Engineer: The target is a DUF2591 domain-containing protein from Burkholderiales: MKISELTGGELDYWVALADLEQGYMHGHMTMRAKRNIAGELMVHFGSDDLGWDFWHPSSSWAQGGAIIERERIILKPFEDGMWGAAYEFDADARGGMFYIHRSQEATTPLIAAMRAYVASKFGDEVQDAAA

The starting nanobody, numbered sequentially along its chain, is: QVQLQESGGGLVQAGGSLRLSCTTSGFTGIILRASWFRQAPGEEREFVGAIIWYRGRTYYADSVKGRFTISRDNAKNTFYLQMNSLKTEDTAVYYCAANIVDLGTLDVDLYWGQGTQVTVSS

This is the structural model for those sequences.
């Protein structure tokens, strides 16, 4: 599955895997993923003893904004209402700076940013979460 | 049932080397992240290092960086901690851990080994 096609719970799942790989444990090392009645993947971090926190960074500024800030993701609005995001930035204050990475586009800045984050860790394609 | 088993612990002189192994078994999913932790008497368990299974990228605590190396053997579901230039402060029980993705449920759980003692004498 291409990253550019990920949205909703599927995208949130891959964001969770990227965070787990980097050691961002969200207070727990356990993650659960289940589909609701509508077939939407719902991701939670936690435990039965401490409770389960819903993980939805592609639709929550609190969760997604923290990732944008931490990863220094670049966001750009386009005239057609779409949003672009790019991960990776070479910050040389003296003009050696350049942007080298594939950008992601989406209807919201959070989706674009989360796609860019996942792409930075896994490339342009990922396995289907259900497979 | 998922099992992690450490081996290779023991007694070693300061400046020496030791290689720990962690064999994983009893699962039908994939290893996402494989980690080493250690715990000295009277202290909390501390992170030593980790390897991202698929891509092979490694991370280390500052206290061991440059001296310890983590590697894995995917064919054997085994990962290693090579410890060089050992110091007396490296004395601890070393634990392996793994985040394992269950491909059927998509859940990710953390599993721990039982621990192996490493003692560095001066």
């Amino acid at each position: 599955m291409k990253i550019s096609e990920l949205t909703g719970g599927e995208l949130d799942y891959w964001v969770a895997l990227a965070d787990l790989e980097q050691g961002y444990m969200h207070g727990h090392m356990t993650m659960r993923a289940k589909r609701n009645i509508a077939g939407e993947l719902m991701v939670h971090f936690g435990s039965d003893d401490l409770g389960w926190d819903f993980w939805h960074p592609s639709s929550s500024w609190a969760q997604g904004g923290a990732i944008i800030e931490r990863e220094r993701i670049i966001l750009k609005p386009f005239e057609d209402g779409m949003w672009g995001a790019a991960y990776e930035f070479d910050a040389d204050a003296r003009g050696g700076m350049f942007y080298i990475h594939r950008s992601q586009e989406a209807t919201t800045p959070l989706i674009a940013a989360m796609r860019a984050y996942v792409a930075s860790k896994f490339g342009d394609e990922v396995q289907d979460a259900a497979a | 049932q998922v099992q992690l088993q450490e081996s290779g612990g023991g007694l070693v002189q300061a400046g020496g080397s030791l290689r720990l192994s962690c064999t994983t078994s009893g699962f039908t999913g994939i290893i996402l992240r494989a980690s080493w932790f250690r715990q000295a008497p009277g202290e909390e368990r501390e992170f030593v290092g980790a390897i991202i299974w698929y891509r092979g990228r490694t991370y280390y605590a500052d206290s061991v960086k440059g001296r310890f190396t983590i590697s894995r053997d995917n064919a054997k579901n085994t990962f290693y901690l090579q410890m060089n230039s050992l110091k007396t402060e490296d004395t601890a029980v070393y634990y392996c851990a793994a985040n394992i993705v269950d491909l059927g449920t998509l859940d990710v759980d953390l599993y721990w080994g039982q621990g192996t003692q490493v003692t560095v004498s001066s």

Analyst: All the structures and binding outcomes here come from computation, and none from measurement.

Engineer: Briefly: R33I and binding?

Analyst: The prediction is that it impairs it. Arg33, in the binder's CDR1, hydrogen-bonds to the backbone of target Glu21 and rests against Met25. With isoleucine, the binder cannot be placed reliably on the target. That side chain cannot donate a hydrogen bond, so the mutant may have lost an anchor. The starting sequence remains the working design.

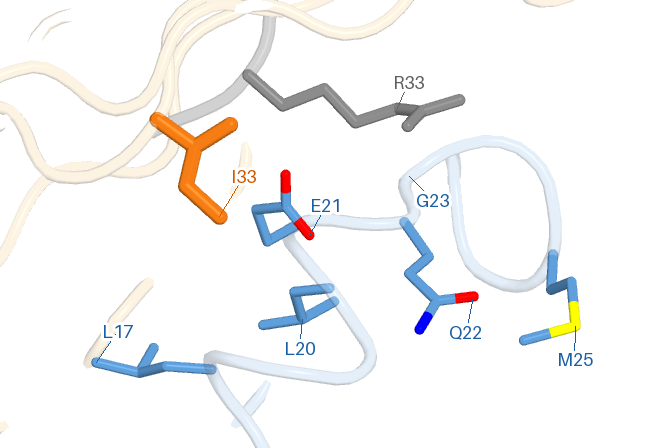
R33I is shown with the old side chain in gray, the new one in orange and target residues, including Glu21 and Met25, in blue. Here and below, any dashes link polar atoms that lie close in one sampled model; the description keeps to bonds found in a majority of the models.

Engineer: Say what L103G does to the interaction with the target.

Analyst: It tightens the predicted interaction. Leu103 in CDR3 only grazes target Ala129, and glycine makes no lasting contact. Elsewhere, binder Arg33 gains a hydrogen bond to the backbone of target Gln22 and packing against Gly23, and binder Asp109 bonds to target Thr30, while binder Leu106 leaves target Leu41. Removing a bulky, little-used side chain may let the loops settle better. L103G joins the working design.

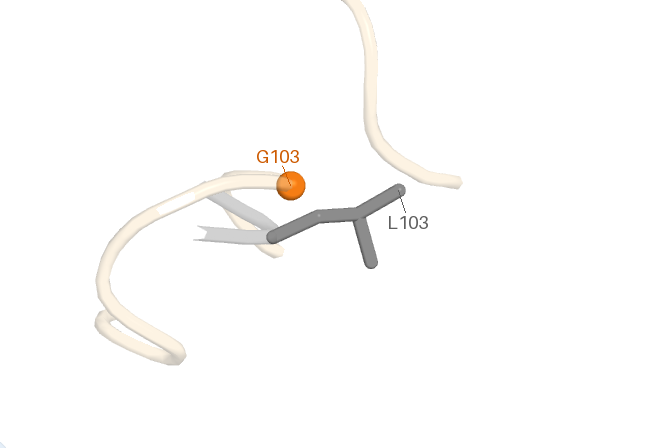
L103G is shown with no target residue near enough to draw.

Engineer: Does L32K/D107W make this a better binder?

Analyst: No, it is predicted to be a far worse one. Leu32 in CDR1 lies against target Leu17, Leu20 and Glu21. Asp107 in CDR3 forms a salt bridge with target Arg32 and a hydrogen bond to the backbone of Ala33. The mutant has no dependable bound arrangement. A charge on a hydrophobic patch could be responsible, as could a bulky ring replacing the aspartate, but the effects cannot be separated. Neither mutation is kept.

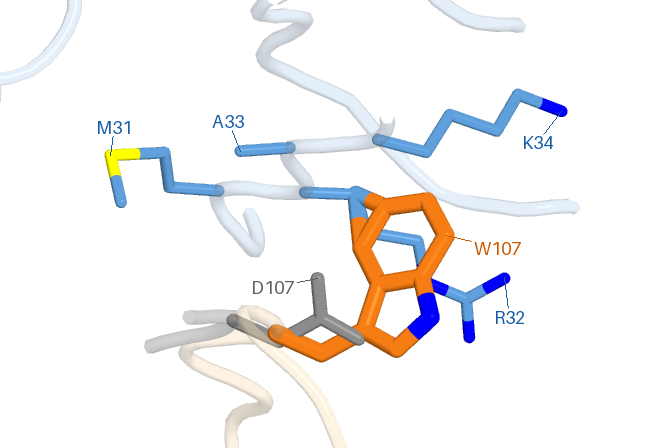
D107W is shown beside target Met31, Arg32, Ala33 and Lys34.

Engineer: In brief, N99L and binding?

Analyst: It improves predicted binding. Asn99 in CDR3 just brushes target Leu20, whereas leucine packs against both Leu20 and Met25. Those nonpolar side chains probably suit a hydrocarbon neighbour better than an amide. Binder Asp109 loses its hydrogen bond to target Thr30, apparently an affordable cost. N99L is carried forward.

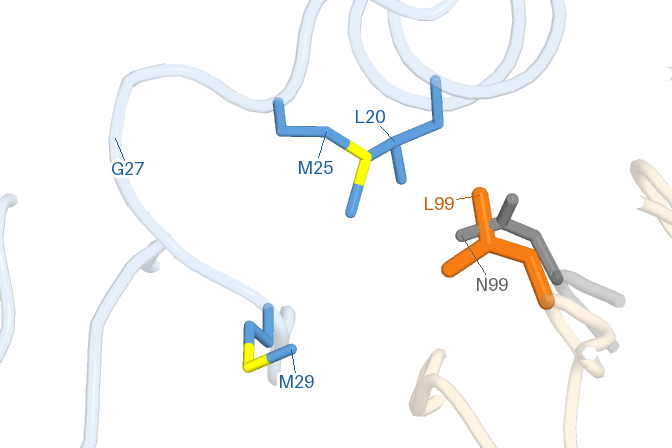
N99L is shown with target Leu20, Met25, Gly27 and Met29.

Engineer: Say what I52K does to the interaction.

Analyst: It loosens it in the model. Ile52 in CDR2 sits against target Glu21. Lysine keeps that contact and adds packing and a hydrogen bond with Gln22, so the contacts don't explain the decline. A positive charge beside a glutamate is no guarantee of a gain. The mutation is dropped.

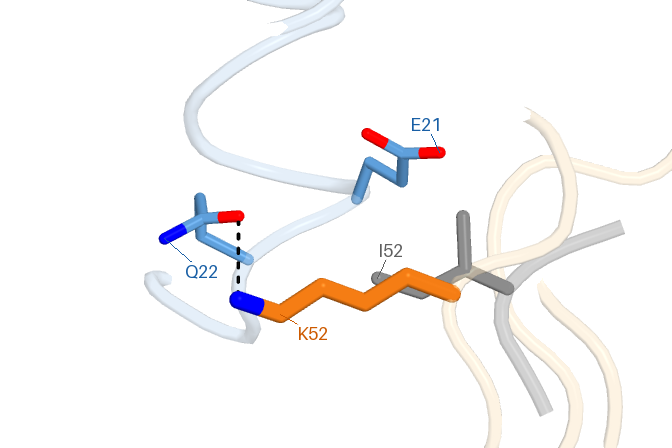
I52K is shown next to target Glu21 and Gln22.

Engineer: Does I52G/R55N make the nanobody a better binder?

Analyst: No, it is predicted to be about the same. In CDR2, Gly52 gives up most of the contact with target Glu21, and Arg55's hydrogen bond to the backbone of target Lys121 disappears. In exchange, Asn55 packs against that glutamate, and the backbones of binder Trp53, Tyr54 and Asn55 hydrogen-bond to it. Gains and losses may cancel. The working design is unchanged.

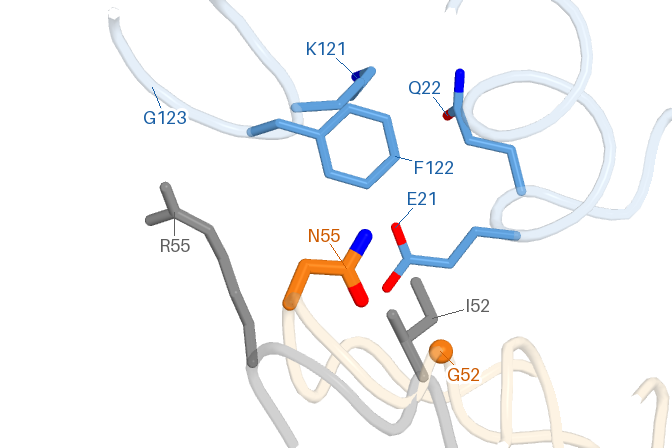
I52G/R55N is shown with target Glu21, Gln22, Lys121 and Phe122.

Engineer: Briefly: R33H/L110W and binding?

Analyst: It severely impairs predicted binding. Binder Arg33 holds the backbone of target Glu21, while Leu110 in CDR3 packs against target Met29 and pairs with it backbone to backbone. No trustworthy placement emerges for the mutant. Histidine may be too short, or tryptophan too large, but neither can be singled out. Both are left behind.

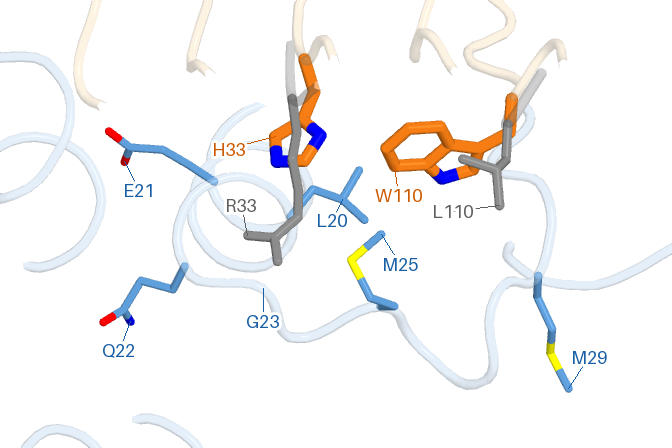
R33H/L110W is shown among target residues including Glu21, Met25 and Met29.

Engineer: What does G103V do to the interaction?

Analyst: Nothing notable; the modelled interaction holds. Glycine and valine at this CDR3 position both merely skim target Ala130. That suggests the earlier gain came from removing leucine rather than from glycine's special flexibility. Gly103 stays.

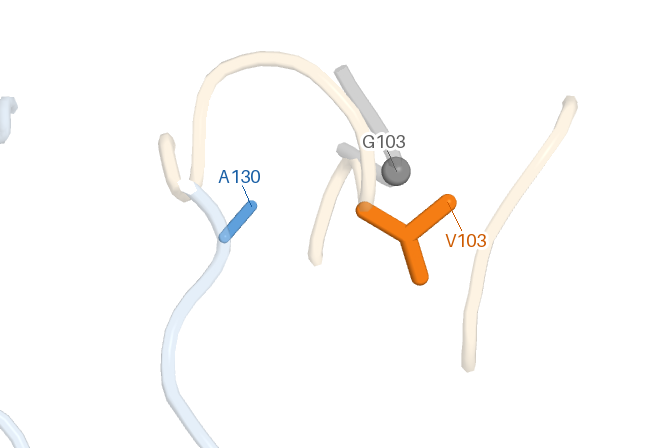
G103V is shown near target Ala130.

Engineer: Does R55L make this a better binder?

Analyst: No, a worse one, by prediction. Binder Arg55 donates a hydrogen bond to the backbone of target Lys121. Leucine cannot, and hardly reaches that residue. I52G/R55N also loses this bond, but gains others to target Glu21, so the trouble here may be a loss without compensation. Arg55 stays.

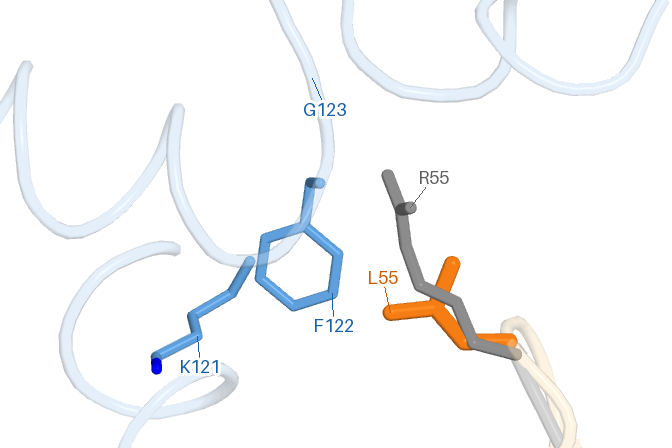
R55L is shown beside target Lys121, Phe122 and Gly123.

Engineer: In short, I30R/I52G and binding?

Analyst: It improves computed binding. Ile30 in CDR1 has no consistent target contact, while arginine reaches lightly to target Trp14, Leu17 and Gln127. Binder Gly52 again withdraws from close packing with target Glu21. A long polar side chain may suit the interface's edge, and glycine may give the glutamate room, but such faint contacts explain little and neither mutation is tested alone. Both enter the working design.

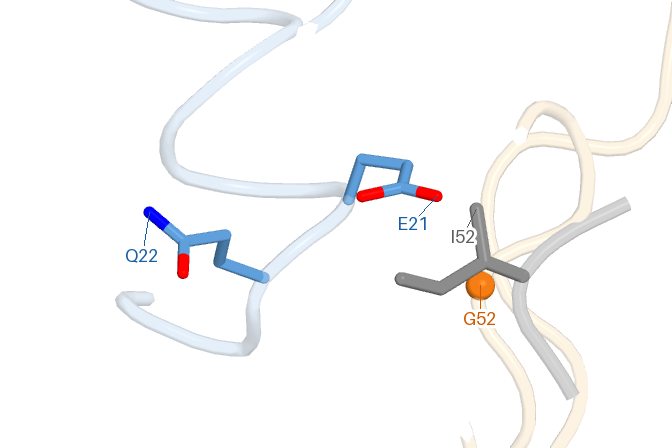
I52G is shown with target Glu21 and Gln22.

Engineer: Say what R33S does to the interaction with the target.

Analyst: It is expected to loosen it. Binder Arg33 now hydrogen-bonds to the backbones of target Glu21 and Gln22 and lies against Glu21 and Gly23. Serine keeps only the Glu21 packing, probably being too short for those bonds. Binder Leu99 and Leu110 also lose their packing with target Met25 and Met29, respectively, suggesting that the arginine helps seat CDR3. Arg33 is retained.

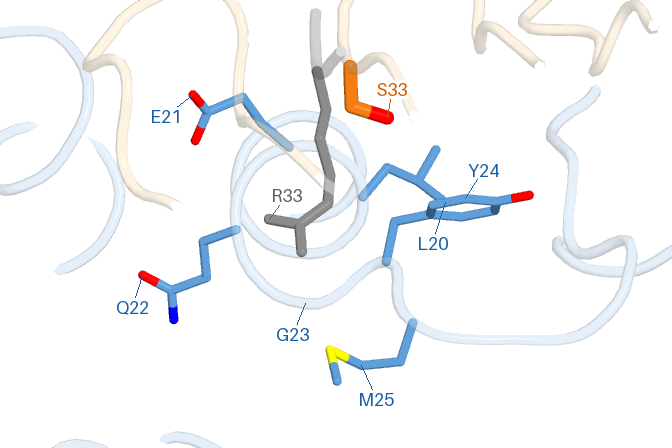
R33S is shown along the target stretch from Leu20 to Met25.

Engineer: Does Y54Q make it a better binder?

Analyst: No, it is much the same in the predictions. Tyr54 in CDR2 rests on target Lys121 and Phe122 and hydrogen-bonds to the latter's backbone. Glutamine keeps only a glancing contact with Phe122. The contacts don't explain why so little changes, and the working design keeps Tyr54.

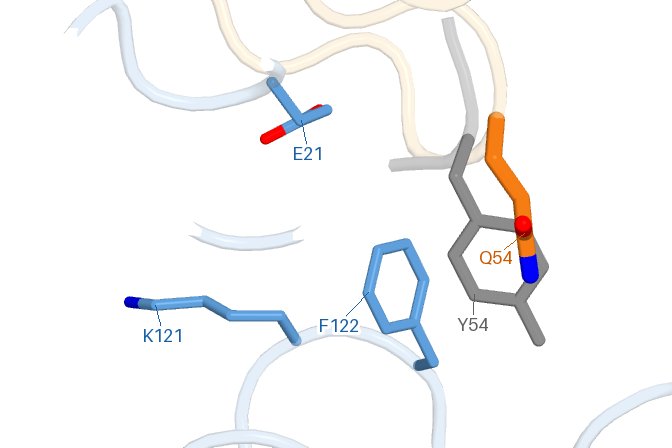
Y54Q is shown with target Glu21, Lys121 and Phe122.

Engineer: Briefly: G103A and binding?

Analyst: No appreciable effect is predicted. Binder Gly103 grazes target Ala131, and alanine grazes Ala130 instead. As with valine, a modest side chain seems to be tolerated near the target's tail without adding anything useful. The mutation is not kept.

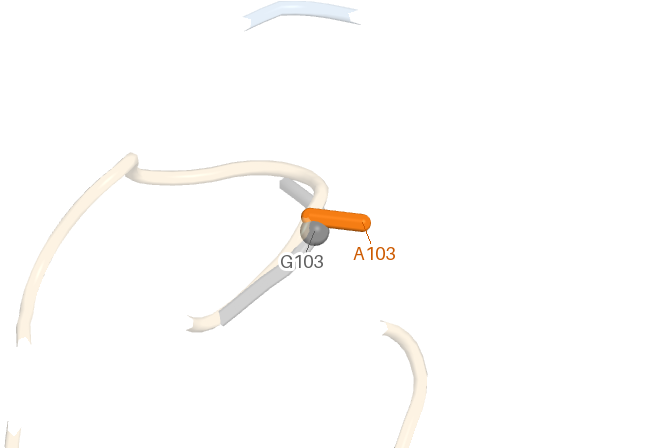
G103A is shown with no target residue close enough to appear.

Engineer: Say what D109Y/L110H does to the interaction.

Analyst: Nothing notable; it is predicted to hold. In CDR3, position 109 trades a salt bridge with target Arg32 for packing against Thr30, and His110 loses leucine's packing and backbone bond with target Met29. Binder Asp107 also loses its salt bridge to Arg32, while binder Tyr59 gains a hydrogen bond to target Glu21. The new contacts may compensate, or the old ones may contribute less than they appear to. The working design stays as it is.

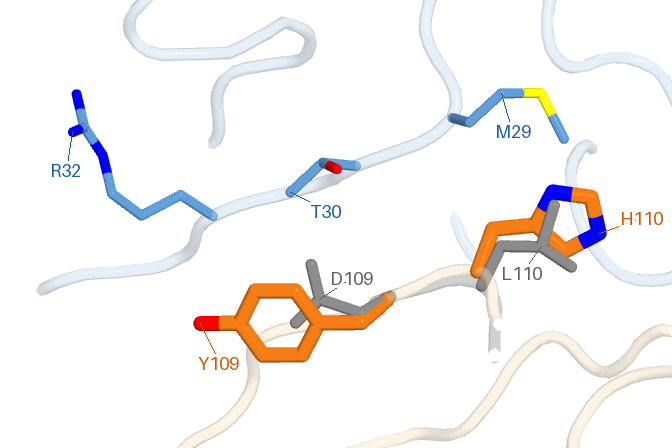
D109Y/L110H is shown beside target Met29, Thr30 and Arg32.

Engineer: Does G52N make this a better binder?

Analyst: No, the model makes it a worse one. Binder Asn52 packs against target Glu21, which glycine scarcely meets, and the backbone of binder Tyr54 gains a hydrogen bond to that glutamate. As with lysine, added contacts fail to account for the result. Confining a polar side chain here may cost more than it returns. Gly52 stays.

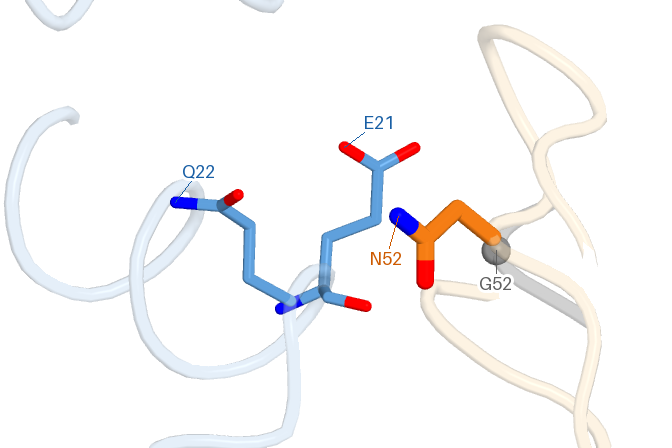
G52N is shown next to target Glu21 and Gln22.

Engineer: In brief, R33K and binding?

Analyst: It impairs predicted binding. Lysine preserves the positive charge and the packing against target Glu21, but loses the backbone bonds to Glu21 and Gln22 and the contact with Gly23. Binder Leu99 also comes away from target Met25. Charge alone seems insufficient: this site probably needs arginine's flat guanidinium group, which can donate hydrogen bonds in several directions. Arg33 stays.

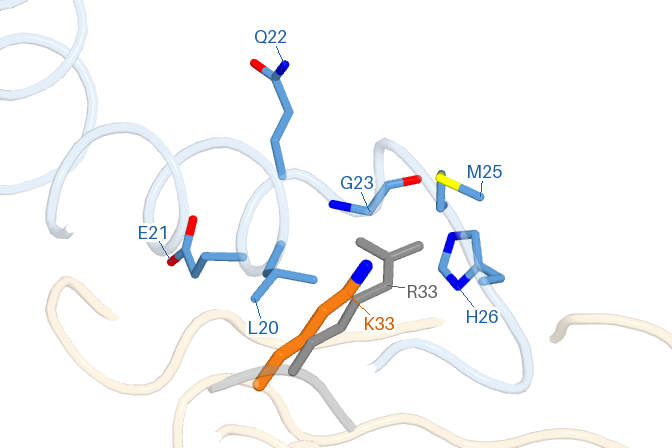
R33K is shown with target residues including Glu21, Gln22, Gly23 and Met25.

Engineer: Say what V108A does to the interaction with the target.

Analyst: It loosens the computed interaction. Val108 in CDR3 packs against target Leu20 and Met31 and shares a backbone hydrogen bond with Met31. Alanine keeps the Met31 contacts but no longer reaches Leu20, so valine's methyl groups probably fill useful hydrophobic space. Val108 is retained.

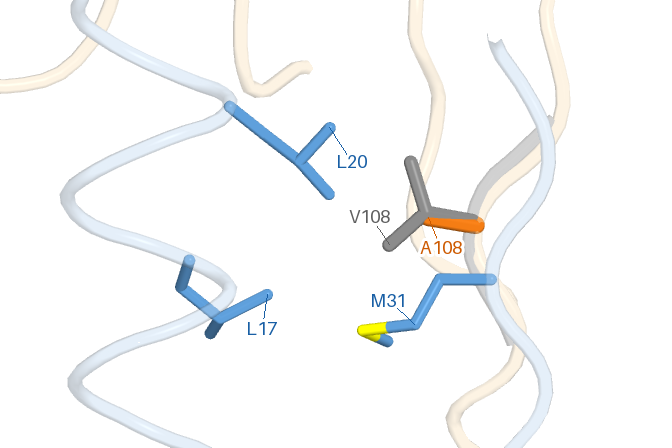
V108A is shown with target Leu17, Leu20 and Met31.

Engineer: Which design comes out best overall?

Analyst: The one carrying I30R/I52G/N99L/L103G. It is predicted to bind far better than the start, with moderate confidence in the modelled interface. Its sequence is: QVQLQESGGGLVQAGGSLRLSCTTSGFTGRILRASWFRQAPGEEREFVGAIGWYRGRTYYADSVKGRFTISRDNAKNTFYLQMNSLKTEDTAVYYCAALIVDGGTLDVDLYWGQGTQVTVSS

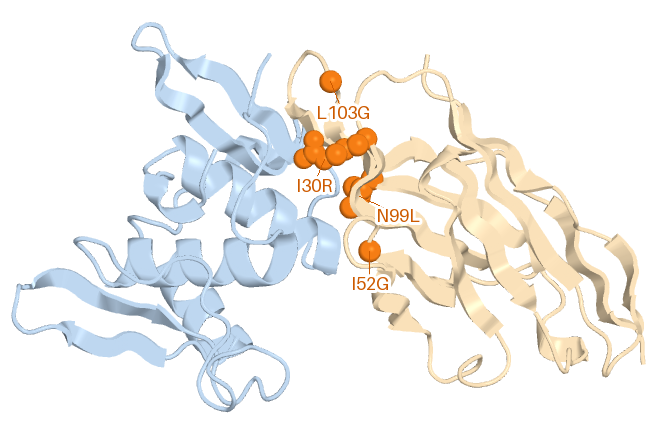
The whole final complex is shown with the target in pale blue, the binder in pale orange and the side chains that differ from the start as orange spheres.

Engineer: What does this target want from a binder?

Analyst: The predictions favor arginine at binder position 33, bonding to the backbones of target Glu21 and Gln22; isoleucine, serine and even lysine fall short. They also favor hydrophobic cover around target Leu20, with binder Leu99 extending to Met25 and binder Val108 to Met31. Binder Leu32 shares that patch, though its contribution is never isolated.

Along CDR3, the modelled interface uses backbone hydrogen bonds from Leu106, Val108 and Leu110 to target Tyr13, Met31 and Met29, respectively. Binder Asp107 and Asp109 pair with target Arg32, although one mutant loses both salt bridges without a predicted penalty. In CDR2, arginine is preferred to leucine at position 55, facing the backbone of target Lys121, while position 54 accepts glutamine as well as tyrosine.

Elsewhere on the binder, the predictions favor something smaller than leucine at 103, and Arg30 together with Gly52. They argue against lysine or asparagine at 52, shrinking Val108, and the pairs L32K/D107W and R33H/L110W.